Engineer: The target is a DUF6514 family protein from Oscillospiraceae, possibly a single domain of it: MRKRFIARASCCGRLVRYYLLVNAASGGSRMYGILIEGGGSQEKIPAITPSRRRIQSLLEQLVQGCVTPVTVRDVVEDWLLM

The starting nanobody, numbered sequentially along its chain, is: QVQLVESGGGLVQPGGSLRLSCAASGFTISDASMYWVRQAPGKGPEWLSHMSAKSGSTKYTDSVKGRFTISRDNAKNTLYLQMNSLKPDDTAVYYCVALVYYDDPRFYWGQGTQVTVSS

In silico complex, binder last:
Amino acid sequence: MRKRFIARASCCGRLVRYYLLVNAASGGSRMYGILIEGGGSQEKIPAITPSRRRIQSLLEQLVQGCVTPVTVRDVVEDWLLM
Amino acid sequence: QVQLVESGGGLVQPGGSLRLSCAASGFTISDASMYWVRQAPGKGPEWLSHMSAKSGSTKYTDSVKGRFTISRDNAKNTLYLQMNSLKPDDTAVYYCVALVYYDDPRFYWGQGTQVTVSS
């Protein structure tokens, strides 16, 4: 699994870093995930979607909204269900 | 067109309560992920609370857990934030935010409503 730095944002006076995770899933498709680090915590969600376009679009929204490790899993779960 | 309009902000003393409303149009709120986000002067946004689309399950950040309650009225297409035990640190512009999944997922933001907690 490789991580690619995407962006840094200042969120409520704390630095938050956003990464794209790139996985080669066994048996086939490349899968993409997200890693967010900030405030001494992190949230890692590997293998969310095979669509680079969709995950990049979501990441842009997460960065603009300064989404933190606390809430990102809920955002991703909702995003996948829709 | 997707539109979110917040109301209910104002000046309140510490320890007081306030209820924010967010009227949504252009989409059905039970089909979107709904959030309350606040931004204090000179700071980045803080995502306070989440209500998941279909299930309606809720989550909160630690700073507001136990004091704030997110709810919705699907018949009125309206989201609420009940804020109790308000503190000066709660002073901010409060935004209703929706992740709407039609076509590509997109966040839509309301205009915000000012909440000021001061004696």

Analyst: All structures and outcomes here come from computation, with no affinity measured.

Engineer: Would you expect K59R, in the binder's CDR2, to destabilise the complex?

Analyst: No, predicted stability stays about the same. The mutation preserves the positive charge, and neither version has a reliably modelled binding position, so the starting design remains the running best.

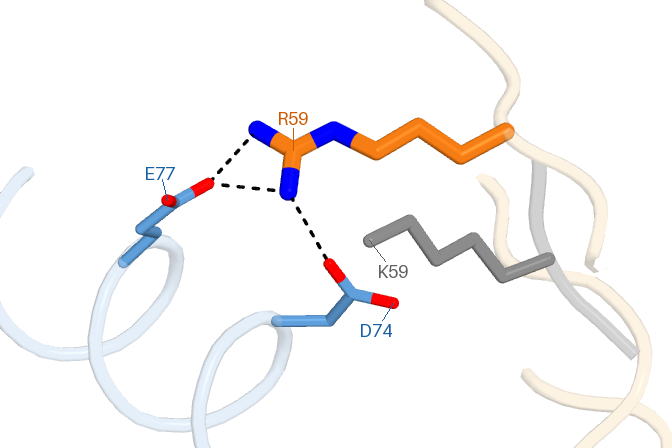
K59R near target D74 and E77, with the old side chain gray, the new one orange and target residues blue. In every panel, a dashed line is a polar contact in that particular model; some don't hold up in repeat predictions, and the text doesn't count them.

Engineer: Does the binder bind better with D31M and S33K in CDR1?

Analyst: No, it is predicted to bind worse. The pair makes the loop more positive, but the docking stays uncertain, so no contact explains the decline.

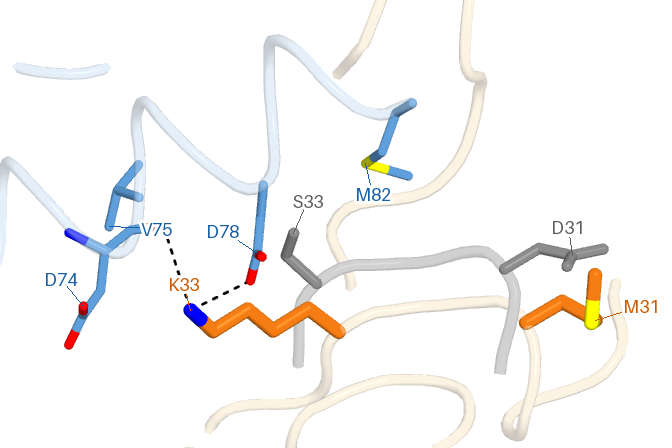
D31M and S33K with target D74, V75, D78 and M82.

Engineer: Consider K54R in CDR2. Does it raise, lower or preserve binding?

Analyst: It roughly preserves predicted binding. Exchanging one long, positive side chain for another leaves the placement unresolved, and the mutation is not kept.

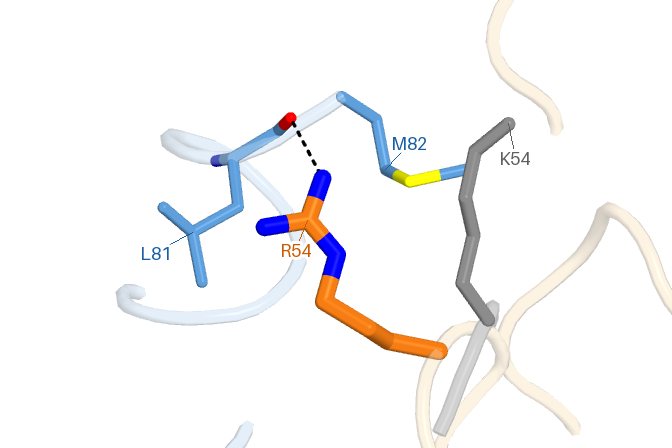
K54R beside target L81 and M82.

Engineer: How does F107G, in CDR3, compare with the running best?

Analyst: It probably underperforms. Glycine removes an aromatic ring and loosens the backbone, though without a trustworthy complex I cannot name a lost contact.

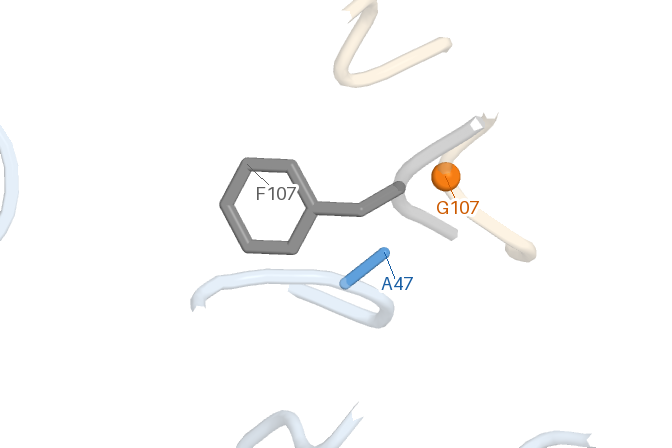
F107G and target A47, with the old binder overlaid on the new pose.

Engineer: Is the mutant with Y35Q in CDR1 and H50M in CDR2 going to bind worse?

Analyst: No, it is predicted to bind better, and becomes the running best. A definite binding position emerges: M50 rests against target T71, D74 and V75, while Q35 grazes target G65. Flexible, nonpolar methionine plausibly suits that patch, but the two mutations share the credit.

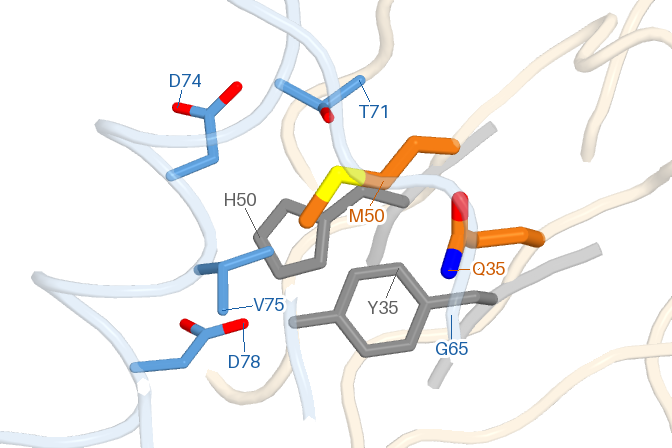
Y35Q and H50M with target G65, T71, D74, V75 and D78.

Engineer: Would S33P in CDR1 with D104G in CDR3 destabilise the complex?

Analyst: Yes, it is likely destabilised severely, and the docking becomes uncertain again. S33 had a hydrogen bond to target D78, and D104 a salt bridge to target R53. Neither new side chain can reproduce those, and both alter backbone flexibility.

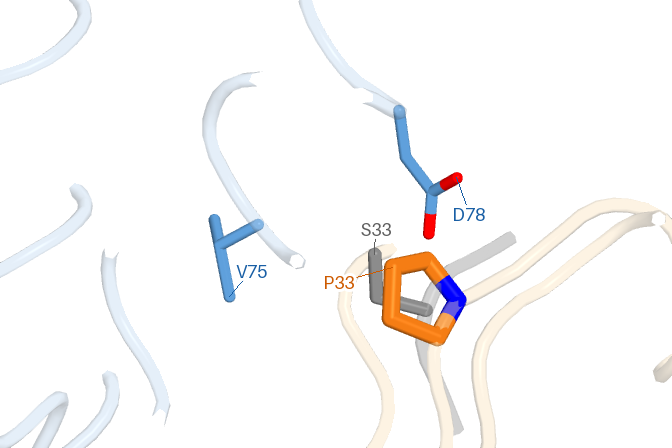
S33P beside target V75 and D78.

Engineer: Do S30E in CDR1 and S52H in CDR2 improve binding?

Analyst: Yes, greatly in the prediction, making this the running best. S52 only brushed target D74 and D78, whereas the longer H52 lies against both and hydrogen-bonds to them. Binder A53 also reaches target M82, although a few contacts elsewhere go. Position 30 has no lasting contact either way, so histidine is the likelier contributor, but it is not tested alone.

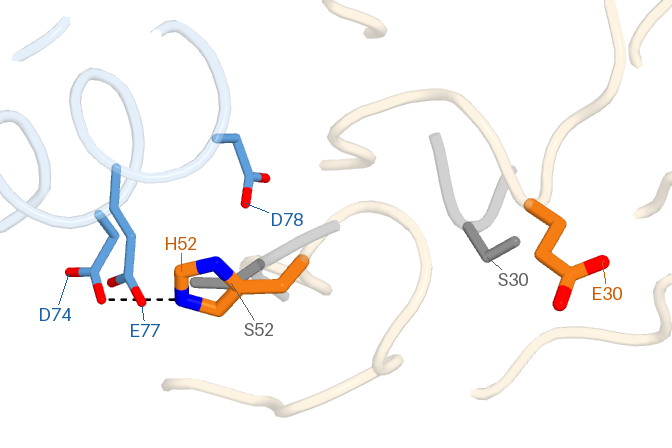
S30E and S52H with target D74, E77 and D78.

Engineer: Consider Y101R and F107V in CDR3. What happens to binding?

Analyst: Predicted binding falls sharply, leaving no dependable placement. Y101 lay against target D78, W79 and M82 and hydrogen-bonded to the W79 backbone. F107 covered target Q61, G65 and V67, with a backbone hydrogen bond to Q61. Both rings go at once, so either loss could matter.

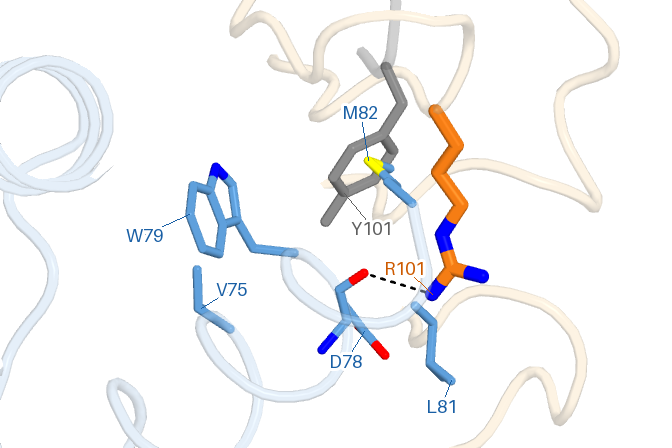
Y101R with target V75, D78, W79, L81 and M82.

Engineer: How do H52S and A53G, in CDR2, compare with the running best?

Analyst: The mutant probably underperforms by a wide margin. Serine gives up histidine's hydrogen bonds to target D74 and D78. Glycine keeps the backbone bond to D78 but loses alanine's contact with target M82. Farther away, binder W109 loses its hold on target Q64 and G65.

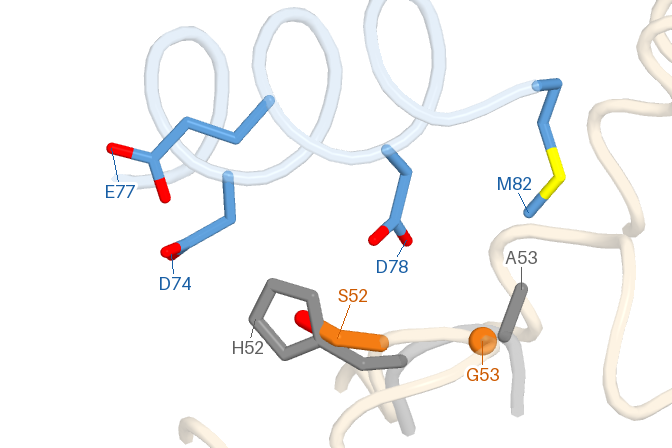
H52S and A53G with target D74, E77, D78 and M82.

Engineer: Is the CDR3 mutant R106Y going to bind worse?

Analyst: Yes, much worse by prediction. Both side chains lean on target Q61, so the local contacts explain little. Binder A53 and K54 lose target M82, and binder M50 loses target V75. Arginine's charge or flexibility may help seat the binder.

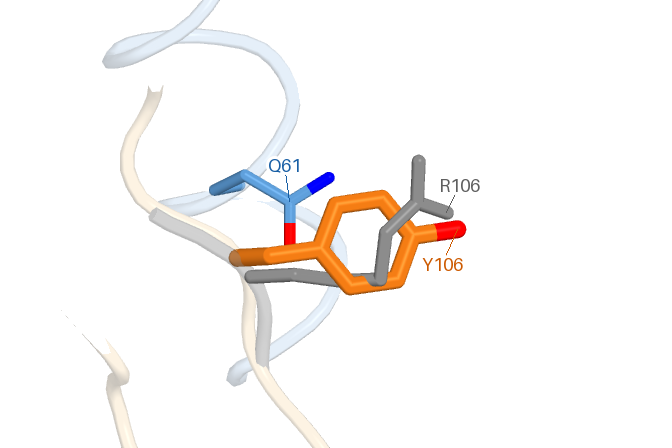
R106Y beside target Q61.

Engineer: Would you expect M50F with A53G, both in CDR2, to destabilise the complex?

Analyst: Yes, it is likely destabilised. F50 adds target T71 to methionine's contacts with D74 and V75, but G53 loses target M82. Binder P45 and W109 also lose hydrogen bonds to the target backbone. Both mutants containing A53G decline, which casts suspicion on glycine without isolating it.

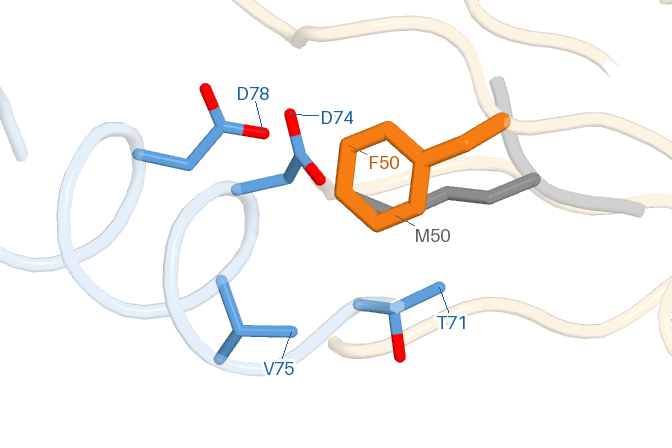
M50F with target T71, D74, V75 and D78.

Engineer: Does the binder do better with H52S in CDR2 and Y101S in CDR3?

Analyst: No, predicted binding is about the same, so the running best stands. S52 again loses the bonds to target D74 and D78, and S101 retains only target M82. New contacts from binder S33, M50 and L99 may compensate. Histidine is evidently dispensable in this combination.

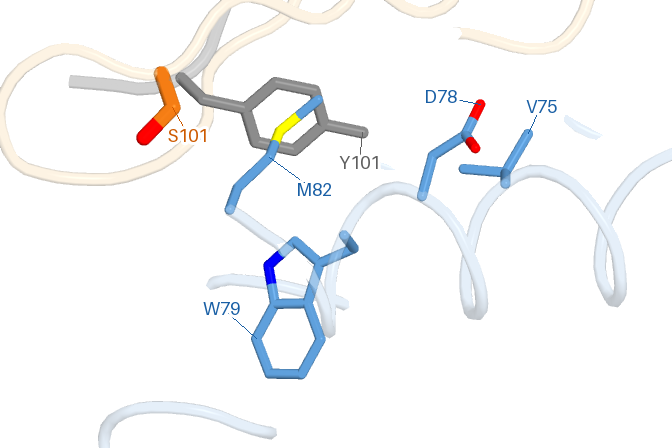
Y101S with target V75, D78, W79 and M82.

Engineer: Consider L99D in CDR3. Does it raise, lower or preserve binding?

Analyst: It lowers predicted binding drastically, and the docking becomes unreliable. Leucine only skimmed target V75, but a carboxylate near that nonpolar side chain, on an already acidic helix, is probably costly.

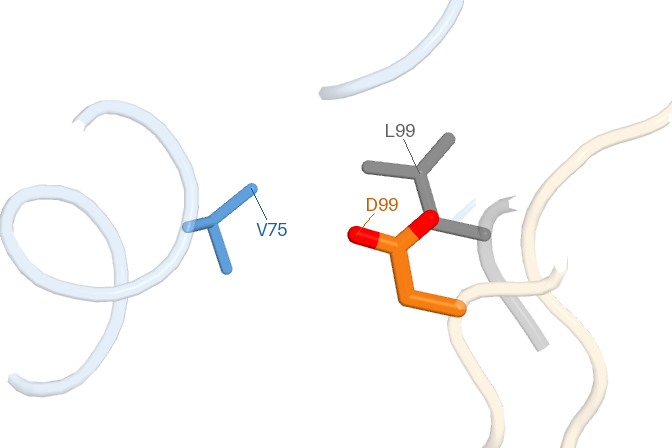
L99D beside target V75.

Engineer: How does M50W in CDR2 with F107R in CDR3 measure up?

Analyst: It probably falls far below the running best, with no credible placement. Bulky tryptophan may crowd target D74 and V75, where methionine fitted. Arginine brings charge to where phenylalanine covered target Q61, G65 and V67. Either could be responsible.

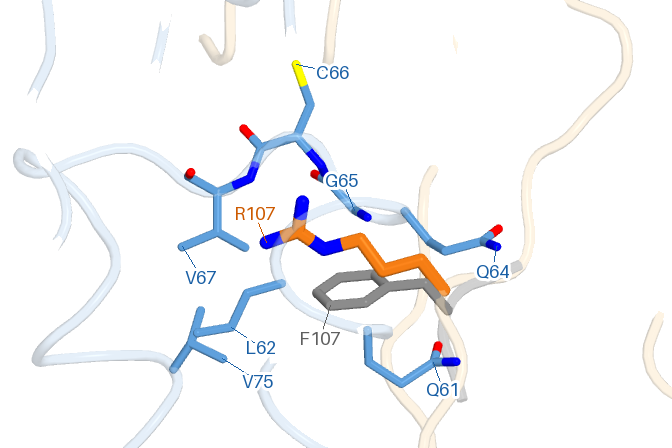
F107R with target Q61, G65, V67 and neighbours, the mutant overlaid on the earlier design's pose.

Engineer: Is the CDR1 mutant D31V going to bind worse?

Analyst: Yes, that is the prediction. Both residues make only glancing contact with target M82. Binder A53 loses M82 while binder S33 gains contact with target D78, which offers no clear explanation.

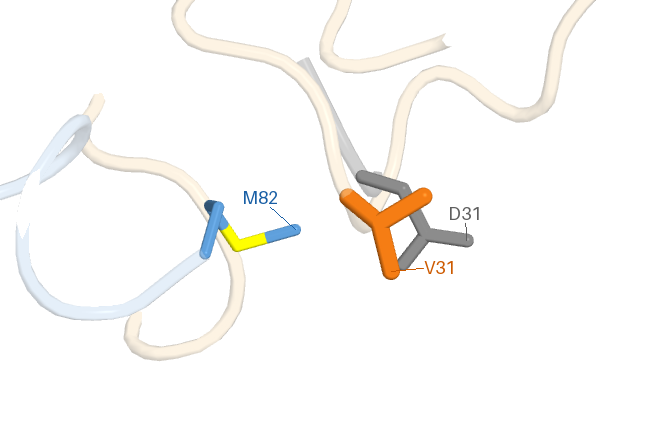
D31V beside target M82.

Engineer: Would you expect P105I, in CDR3, to destabilise the complex?

Analyst: No, it is likely stabilised, and this becomes the running best. Proline touched target W79, while isoleucine spans W79 and M82, and binder L99 now meets W79 too. Although binder A53 and K54 lose M82, better coverage of this hydrophobic patch plausibly explains the gain.

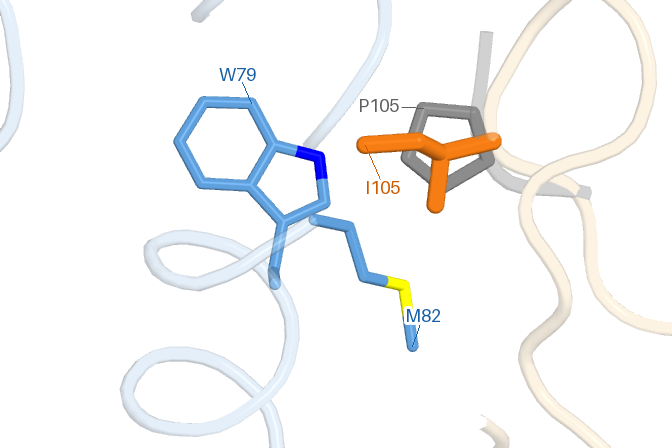
P105I with target W79 and M82.

Engineer: Does the binder bind better with L99I and F107M in CDR3?

Analyst: No, it is predicted to bind far worse, and it shifts on the target. Position 99 trades target W79 and M82 for V75. M107 keeps target G65 and V67 but loses V75 and Q61, including the backbone bond. Binder P45 and K59 also lose hydrogen bonds. Both replacements are hydrophobic, so shape seems to matter.

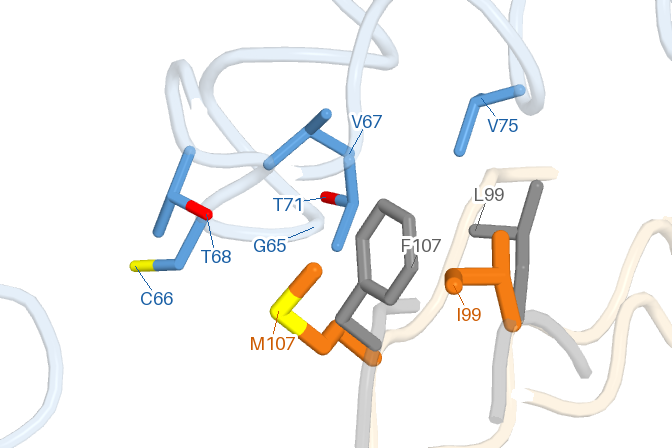
L99I and F107M with target G65, V67, V75 and neighbours, the old binder overlaid on the new pose.

Engineer: Consider S33F in CDR1 and Y101N in CDR3. What happens to binding?

Analyst: Predicted binding rises, giving a new running best. F33 exchanges serine's hydrogen bond to target D78 for broader contact across D74, V75 and D78. N101 touches target M82, as tyrosine did, and binder Q35 gains a hydrogen bond to the target's G65 backbone. The added ring is a plausible contributor, though the mutations are not separated.

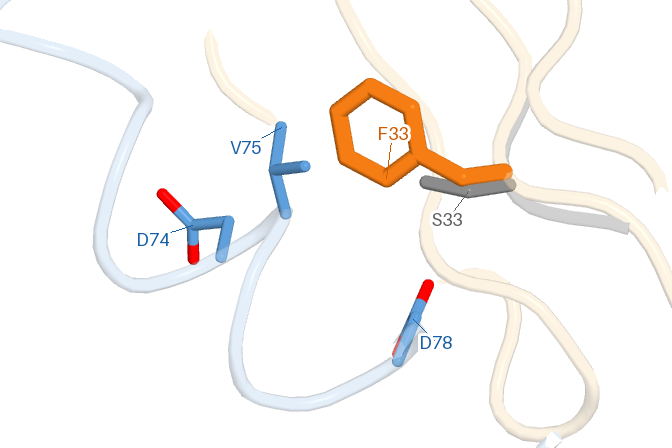
S33F with target D74, V75 and D78.

Engineer: Which design is best overall?

Analyst: That last one, carrying S30E, S33F, Y35Q, H50M, S52H, Y101N and P105I. It is predicted to bind far better than the start, with a confidently modelled interface: QVQLVESGGGLVQPGGSLRLSCAASGFTIEDAFMQWVRQAPGKGPEWLSMMHAKSGSTKYTDSVKGRFTISRDNAKNTLYLQMNSLKPDDTAVYYCVALVNYDDIRFYWGQGTQVTVSS

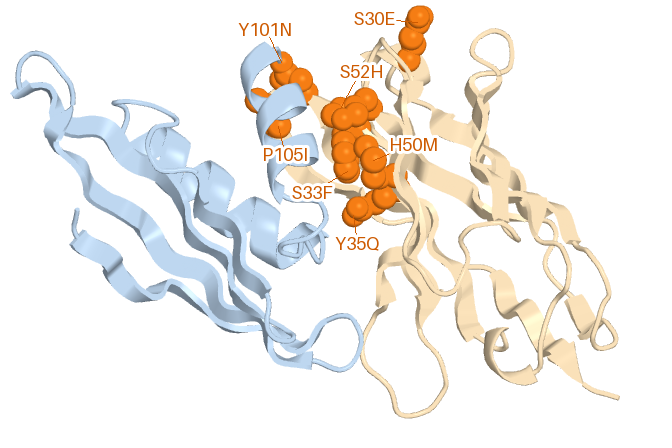
The final complex, with the target pale blue, the binder pale orange and side chains that differ from the start as orange spheres.

Engineer: What does this target want from a binder?

Analyst: The predictions favor nonpolar coverage bordered by hydrogen bonds. On the target's acidic helix, binder F33 and M50 supply packing, H52 bonds to D74 and D78, and K59 forms a salt bridge with D74. Target W79 and M82 suit aliphatic side chains, binder L99 and I105, while position 101 accepts smaller polar residues in the combinations tried.

Around target Q61, G65 and V67, the predictions favor keeping binder F107 and R106. Binder Q35, P45 and W109 hydrogen-bond to the target backbone at G65, C12 and Q64 respectively, and binder W47 covers target V70 and T71.

They disfavor aspartate at binder position 99, tyrosine at 106 and valine at 31. Every mutant replacing F107 also fares worse, as do those with glycine at 53 or an aromatic ring replacing M50, though most of that evidence comes from paired mutations.